Side-chain swaps in a minibinder against a Fusobacterium YwqK antitoxin

The target was a YwqK family antitoxin from a Fusobacterium toxin-antitoxin system, and the sequence used may represent one domain of the protein. Its binding site lay mostly on beta strands, which presented a mixture of aliphatic, aromatic and polar side chains, bordered by loops and a helical stretch near the C terminus.

Target sequence: MLKKSLVTLFLLLSSIIAYGNCCPNIEKNYHSYYSNGKIYERGDIQNGMKQGEWLVFYENGNIKEKIVYKDDKRDGEYFRFYENGQLKHRAMYVDDKIEGNYVTFDEGGYLDEIVNYIDNRPQGISFKFYDGGRIKESRIYKKDGTIIQHNYNQNKDLDFLNN

The starting binder, 69 residues long with three helices, was: KNEKKMEKIAKVLGISLEEFIAQLLSAVQIIKENLGKPFSNPESDDEQYEALFDYMIDQLDEAVEEDEE

Modelled complex:
């Protein structure tokens, strides 16, 4: 009876120690820097791995990227910005792979491209645009890796959409 | 009406019809969100959405037919 109690206590202490390691070495609001001392990136680190939302900055202090991490892997919404602060790219990552649409904007804030991804590869329909939203190009990314491309040259059929 | 065209396009793509429709709806939504002024009339917005949807299906169907030649 007493020896069983000591073994149970030892097993409980070992479990507490093991579970204590799962309640992690957290570095909240960790920063790294450019060589000139300006902030390069910041976010949380847990057990040596990036977790949650991270911000990456240009040297001018504007946000360059917003990245969601889970155990050092991109997992969540992704945004990239131009140096002028306007949105350049947005995407969704799952386990370091792009899933769904990858959307690109030009420096003027106009929609430039939509590419659909399955398992981190372009697959399905994609479009590239003129300024003002007219379709410039469509691509069909087939599963076998071949591409069907259709180009539009000032397609008036989309004028009904530009209002 | 467009079901046969969409099934053909999805087959060429090597994806399910459901995945093709999801990609198309997402693209239409993104285009509408980024074309200009917010829509003020829900019925007008729905008609423009359907028109864009149908237009894109027709364009993709044409592209697939040209490749088959």
């Amino acid at each position: 009876m007493l020896k069983k109690s000591l073994v149970t206590l030892f097993l409980l202490l070992s479990s507490i120690i093991a579970y204590g390691n799962c309640c992690p070495n957290i570095e909240k609001n960790y920063h790294s820097y450019y060589s000139n001392g300006k902030i390069y990136e910041r976010g949380d680190i847990q057990n040596g791995m990036k977790q949650g939302e991270w911000l990456v900055f240009y040297e001018n202090g504007n946000i360059k990227e917003k990245i969601v991490y889970k155990d050092d892997k991109r997992d969540g919404e992704y945004f990239r910005f131009y140096e002028n602060g306007q949105l350049k790219h947005r995407a969704m990552y799952v386990d370091d792979k792009i899933e769904g649409n990858y959307v690109t904007f030009d420096e003027g804030g106009y929609l430039d491209e939509i590419v659909n991804y399955i398992d981190n590869r372009p697959q399905g329909i994609s479009f590239k645009f003129y300024d003002g939203g007219r379709i410039k190009e469509s691509r069909i990314y087939k599963k076998d890796g071949t591409i069907i491309q259709h180009n539009y040259n000032q397609n008036k059929d989309l004028d009904f959409l530009n209002n | 009406k467009n079901e046969k065209k969409m099934e053909k396009i999805a087959k060429v793509l090597g994806i399910s019809l459901e995945e093709f429709i999801a990609q198309l709806l997402s693209a239409v939504q993104i285009i509408k969100e980024n074309l200009g002024k917010p829509f003020s009339n829900p019925e007008s917005d729905d008609e423009q959405y359907e028109a864009l949807f149908d237009y894109m299906i027709d364009q993709l169907d044409e592209a697939v037919e040209e490749d088959e030649e």

All structures here were computed, and every statement about binding is a prediction drawn from a modeled interface, with nothing measured. Each trial made one swap in the parent, meaning the best design up to that point, and a swap was carried forward only if it improved the prediction.

Trial 1 made the swap I15V, and predicted binding stayed about the same. The binder's Ile15, in the loop after helix 1, had rested against target Gln123. The shorter valine only grazed that residue, and binder Gln23 also lost its hydrogen bond to the Gln123 backbone. These contacts apparently counted for little, and the starting design remained the parent.

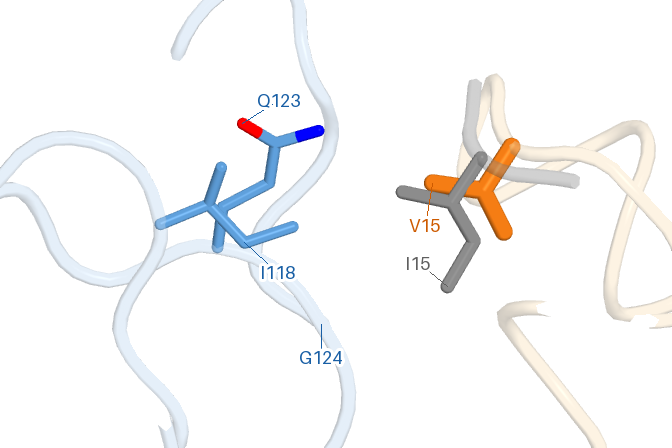
The I15V swap beside target Ile118, Gln123 and Gly124, with the old side chain in gray, the new one in orange and target residues in blue. Here and below, any dashes link polar atoms that lie close in one sampled model; the description keeps to bonds found in a majority of the models.

In trial 2, L60P was predicted to bind far worse. Leu60, in binder helix 3, had lain against target Ile125 and Ile140, whereas the proline variant could not be placed reliably on the target. Proline lacks the backbone NH that a helix uses for hydrogen bonding, so it probably disturbed helix 3 as well as removing a well-matched hydrophobic side chain. Leu60 was kept.

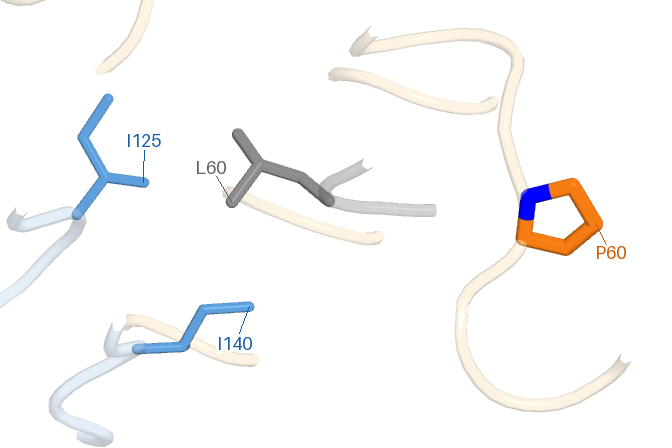
The L60P variant laid onto the parent's pose, with target Ile125 and Ile140.

Trial 3 introduced M56F, which was predicted to bind better. Met56 in binder helix 3 had touched target Phe127 and Ile135, and phenylalanine kept both while also reaching Tyr152. Elsewhere, binder Ile31 met target Ile114, binder Tyr55 met Tyr152, and the hydrogen bond to target His150 passed from binder Glu66 to Gln59. A rigid ring plausibly filled this partly aromatic patch better than flexible methionine. The variant became the parent.

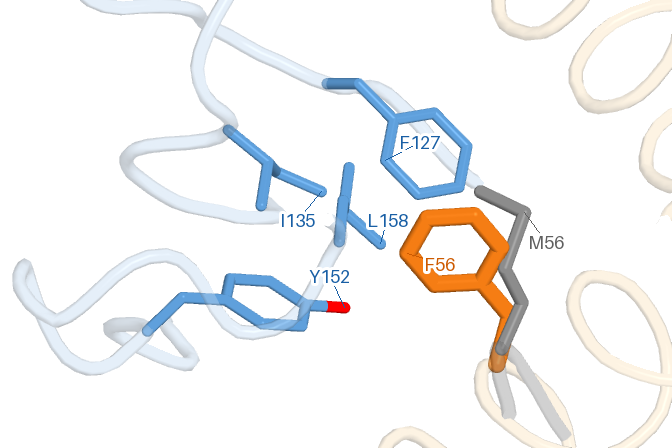
The M56F swap with target Phe127, Ile135, Tyr152 and Leu158.

With I31Y in trial 4, the design was predicted to bind better. Ile31 in binder helix 2 had sat against target Ile114, Phe127 and Phe129. Tyrosine lay against Phe129 and Gly133 and formed a hydrogen bond to the Gly133 backbone, suggesting that it was long enough to span from the nonpolar strand surface to a polar group in the loop. The binder also shifted, bringing its Tyr55 against target Ile135, with a hydrogen bond to that residue's backbone, while its Ile15 and Glu19 left target Gln123 and Ile118. Some of the gain may have come from this repositioning. Tyr31 joined Phe56 in the parent.

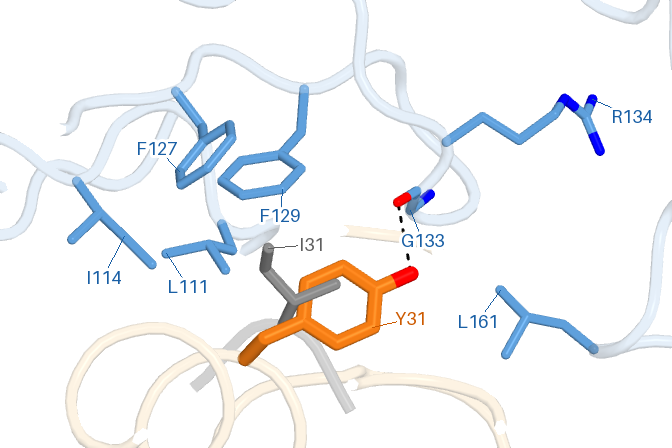
The I31Y swap among target Leu111, Ile114, Phe127, Phe129, Gly133, Arg134 and Leu161.

Trial 5, L52F, made no real difference to predicted binding. Leu52 in binder helix 3 had contacted target Phe160, while phenylalanine merely brushed Leu161. The larger ring seemed to find no snug fit against the target's helical stretch, and the parent kept its leucine.

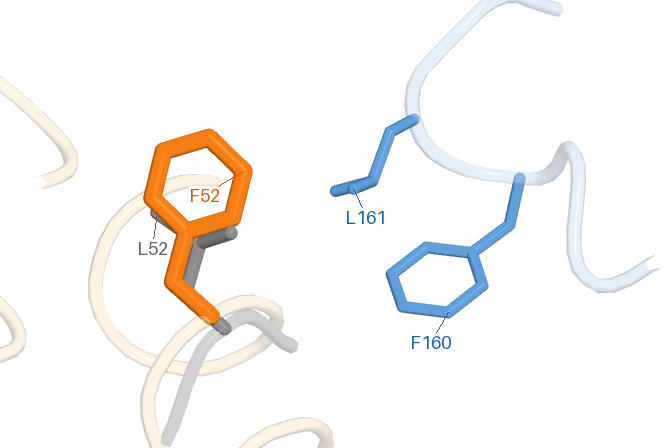
The L52F swap beside target Phe160 and Leu161.

The D67M variant of trial 6 was predicted to bind about as well as the parent. At this position, late in binder helix 3, both aspartate and methionine touched target Ile148, and the variant added a contact between binder Ile15 and target Lys143. Giving Ile148 a nonpolar neighbor brought no evident benefit, so Asp67 stayed.

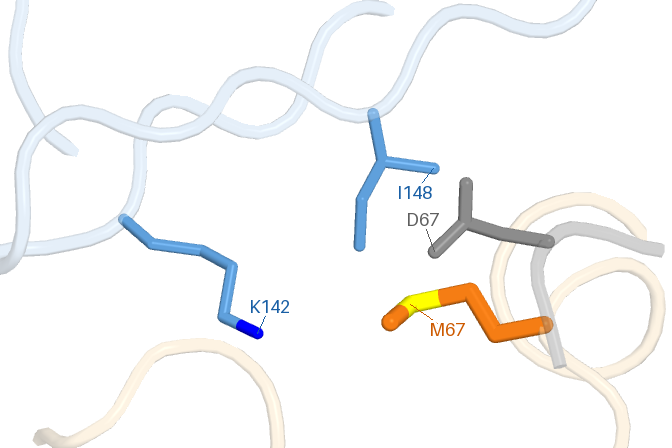
The D67M swap with target Lys142 and Ile148.

Trial 7 tested F56Y, and the result was predicted to bind far worse. The binder's tyrosine touched the same target residues as its phenylalanine had, namely Phe127, Phe129 and Ile135, so the contacts alone did not explain the drop. One possibility is that the added hydroxyl was buried among nonpolar groups, giving up water without gaining a hydrogen-bond partner. Phe56 was retained.

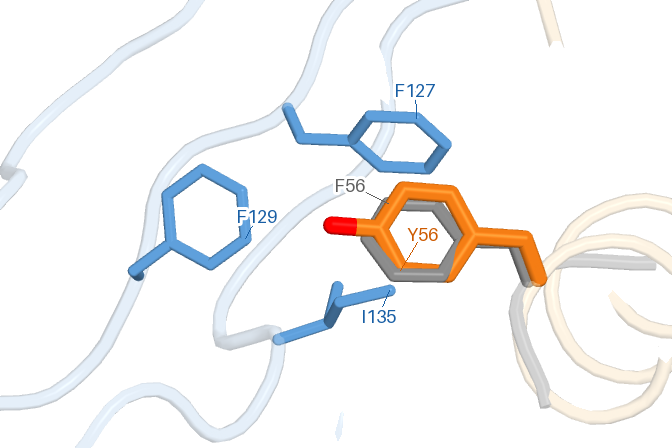
The F56Y swap against target Phe127, Phe129 and Ile135.

In trial 8, Y55L was predicted to bind much worse. Tyr55 in binder helix 3 had leaned on target Ile135 and Phe160 and hydrogen-bonded to the Ile135 backbone. Leucine hardly reached either residue and could not make that bond. Binder Gln59 gained a hydrogen bond to target Tyr152, but binder Leu13 lost its backbone bond to target Lys143, and binder Ala63 parted from target His150. Hydrophobicity without the reach and flat face of the ring appeared insufficient, and the swap was discarded.

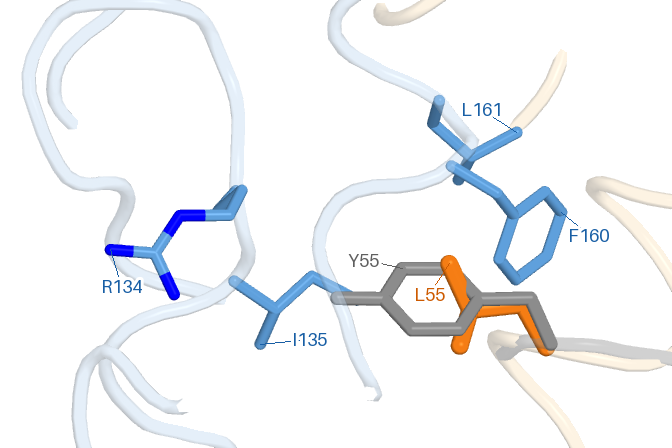
The Y55L swap near target Arg134, Ile135, Phe160 and Leu161.

Trial 9 made Y55A at the same position, and it too was predicted to bind far worse. Alanine kept no lasting contact with the target, forfeiting the tyrosine's interactions with Ile135 and Phe160. The bond from binder Gln59 to target Tyr152 appeared again and did not compensate. Taken with the leucine result, this pointed to the loss of tyrosine as the problem, more than any clash from its replacement. The parent kept Tyr55.

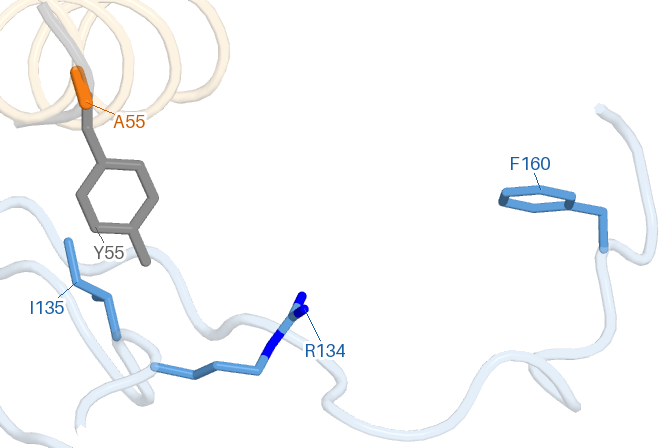
The Y55A swap near target Arg134, Ile135 and Phe160.

Trial 10, L24F, gave a design predicted to bind worse. In binder helix 2, both the leucine and the phenylalanine touched target Ile125, but the neighboring binder Gln23 lost its own contact with that side chain. The bulkier ring may have crowded this spot, and a new contact between binder Tyr31 and target Leu111 did not make up for it. Leu24 stayed.

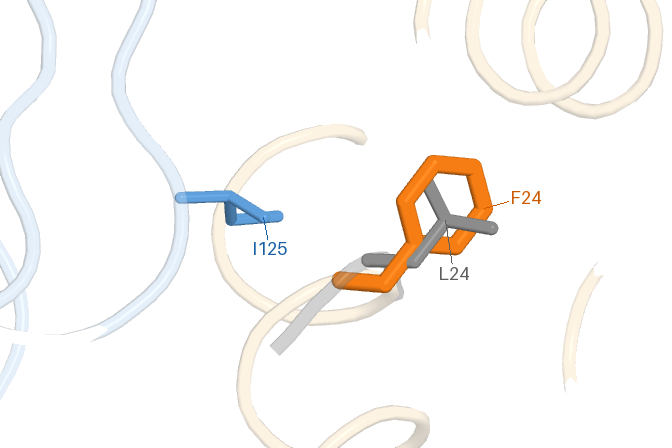
The L24F swap beside target Ile125.

The swap in trial 11 was Q59W, and it was predicted to bind better. Gln59 in binder helix 3 had touched target Ile135 and Tyr152, with a hydrogen bond from its own backbone to Tyr152. Tryptophan kept these, reached Phe127, Phe129 and Asp157, hydrogen-bonded to Asp157, and added a bond from its backbone to Ser138. Farther along the helix, binder Glu62 bonded to target Tyr152, Ala63 met target Gln149, and Asp67 formed a salt bridge with target Lys142.

In exchange, binder Leu13 lost its backbone bond to target Lys143, and binder Tyr55 lost both its contact and its hydrogen bond with target Ile135, so that bond was evidently not essential. The gain could have come from the new ring, from removing a polar amide beside Ile135, or from the resettling of helix 3. Trp59 was carried forward with Tyr31 and Phe56.

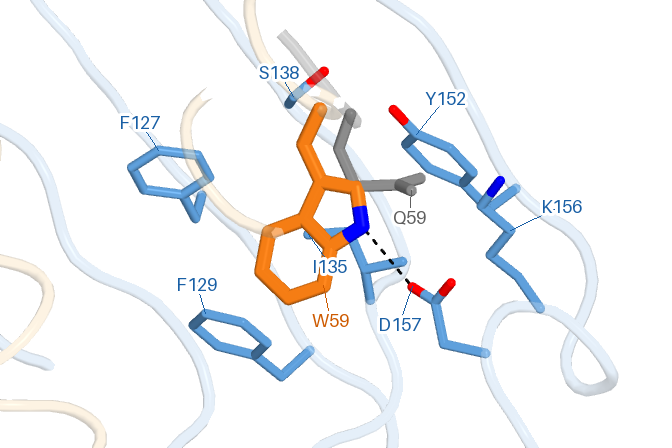
The Q59W swap among target Phe127, Phe129, Ile135, Ser138, Tyr152, Lys156 and Asp157.

In trial 12, A63E was predicted to bind far worse. The binder's small Ala63 had fitted against target Gln149, whereas glutamate lay against Ile148 and the whole binder moved. Its Gly14, Ile15 and Glu19 gained contacts around target Gln123 and Ile118, while its Trp59 came away from target Phe127, Phe129 and Ile135. A long, charged side chain probably could not be accommodated where helix 3 ran close to the strand. The parent was unchanged.

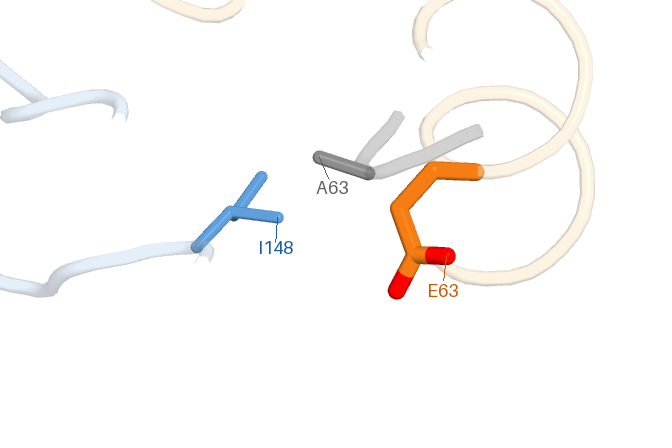
The A63E swap beside target Ile148, with the old binder laid onto the new pose.

Trial 13 made W59A, which left predicted binding about level. Alanine still touched target Ile135 and Tyr152 and kept the backbone bond to Ser138, but no longer reached Phe127, Phe129 or Asp157. Meanwhile binder Tyr55 and Phe56 regained contact with Ile135, and Tyr55 recovered its hydrogen bond there. These neighbors may have compensated for the missing ring. Since alanine did about as well as tryptophan, the earlier gain may have owed more to losing glutamine than to adding bulk. The parent retained Trp59.

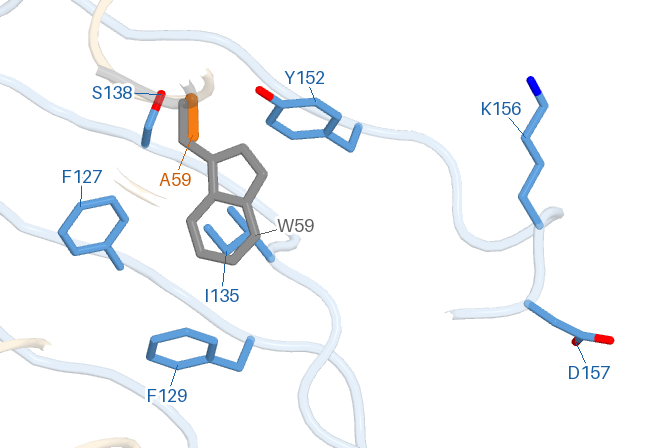
The W59A swap among target Phe127, Phe129, Ile135, Ser138, Tyr152, Lys156 and Asp157.

With E7K in trial 14, predicted binding was essentially unchanged. Neither glutamate nor lysine at this position in binder helix 1 made a persistent contact with the target, which probably explains why reversing the charge mattered so little. Glu7 remained.

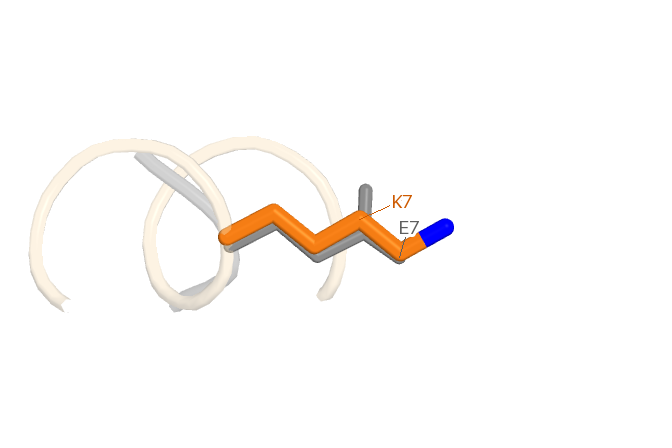
The E7K swap, with no target residue close enough to be drawn.

Trial 15 introduced A27Q, and the variant was predicted to bind much like the parent. Ala27 in binder helix 2 had touched target Phe127. Glutamine instead lay along Ile114 and Ile125 and hydrogen-bonded to Asn101 and the Ile125 backbone. Among the changes elsewhere, helix 3 lost the bonds from binder Trp59 to target Ser138 and from binder Glu62 to target Tyr152. Gains and losses may have canceled out, and the swap was not kept.

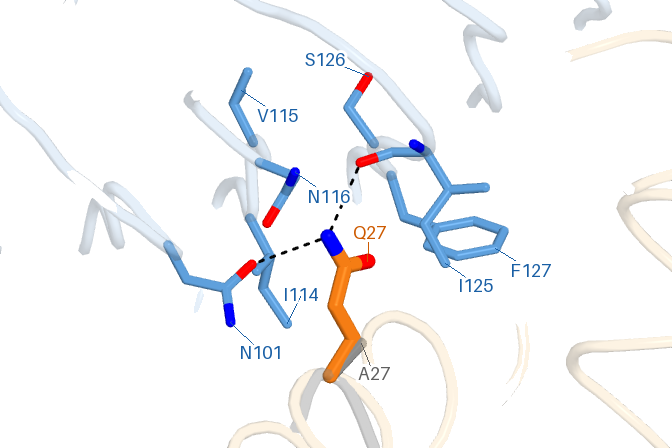
The A27Q swap with target Asn101, Ile114, Val115, Asn116, Ile125, Ser126 and Phe127.

In trial 16, I30Q had little effect on predicted binding. Ile30 in binder helix 2 had contacted target Asn101, Val103 and Ile114. Glutamine held on to Asn101 and Val103 but not Ile114, and binder Ala27 lost touch with target Phe127. This partly polar area seemed to accept either kind of side chain. Ile30 stayed in the parent.

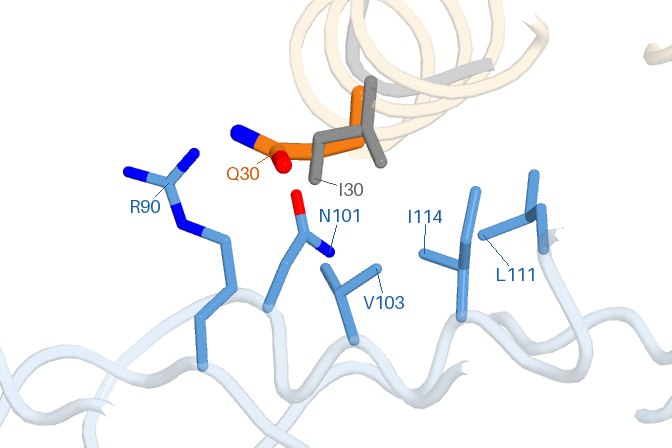
The I30Q swap near target Arg90, Asn101, Val103, Leu111 and Ile114.

Trial 17 tested Y31L, which was predicted to bind far worse. The binder's Tyr31 had lain against target Phe129, Gly133 and Phe160, with its hydrogen bond to the Gly133 backbone. Leucine kept Phe129 and, along with binder Ile30, picked up target Leu111, but lost Gly133 and Phe160. Both isoleucine and leucine had now fared worse than tyrosine here, suggesting a need for its reach, its ring or its hydroxyl, though these swaps did not separate them. Tyr31 was kept.

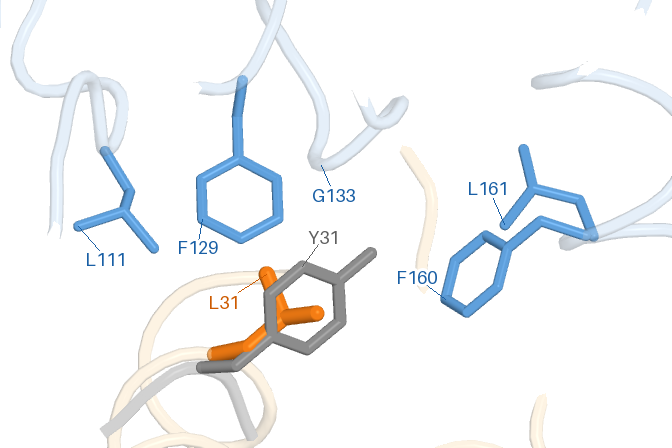
The Y31L swap among target Leu111, Phe129, Gly133, Phe160 and Leu161.

Trial 18, E62Q, was predicted to bind about the same as the parent. Glu62 in binder helix 3 had touched target His150 and Tyr152, hydrogen-bonded to Tyr152 and formed a salt bridge with Lys156. Glutamine preserved everything but the salt bridge, so the charge pair seemed to add little, as is common when water competes for both partners. The parent kept Glu62.

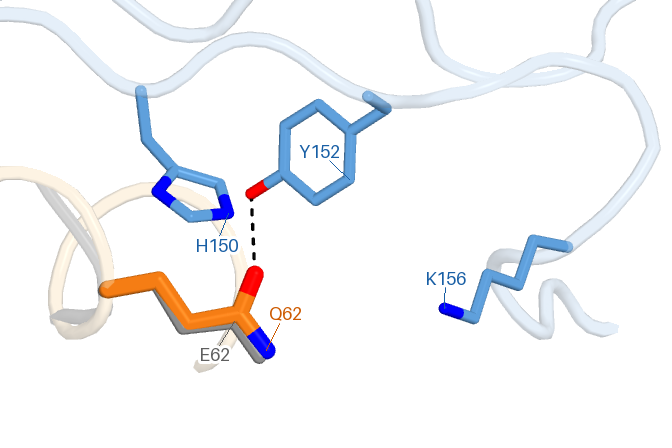
The E62Q swap with target His150, Tyr152 and Lys156.

The best design overall was the one from trial 11, carrying I31Y+M56F+Q59W, and it was predicted to bind far better than the starting design, with a confidently modeled interface.

Final sequence: KNEKKMEKIAKVLGISLEEFIAQLLSAVQIYKENLGKPFSNPESDDEQYEALFDYFIDWLDEAVEEDEE

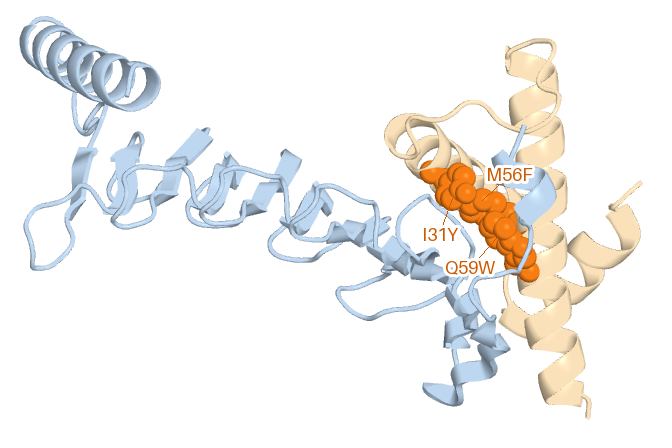
The whole final complex, with the target in pale blue, the binder in pale orange and the side chains changed by I31Y+M56F+Q59W as orange spheres.

Against this target, the predictions favored a binder whose helices 2 and 3 set aromatic side chains against the patch formed by target Phe127, Phe129, Ile135 and Phe160. Binder position 31 did best with a tyrosine that reached the target's Gly133 backbone, and position 55 strongly preferred tyrosine to leucine or alanine. Position 56 favored phenylalanine, a ring with no hydroxyl. At position 59, tryptophan improved on glutamine, but alanine served about as well, so a large ring was optional there.

The predictions also favored keeping binder Leu24 and Leu60 against target Ile125 and leaving Ala63 small. The changes to avoid were proline at 60, a bulkier ring at 24, glutamate at 63, tyrosine at 56, and aliphatic replacements for the tyrosines at 31 and 55. Binder positions 7, 15, 27, 30, 52, 62 and 67 each tolerated the one swap tried, and neither extra hydrogen bonds at 27 nor the salt bridge at 62 brought a clear advantage in predicted binding.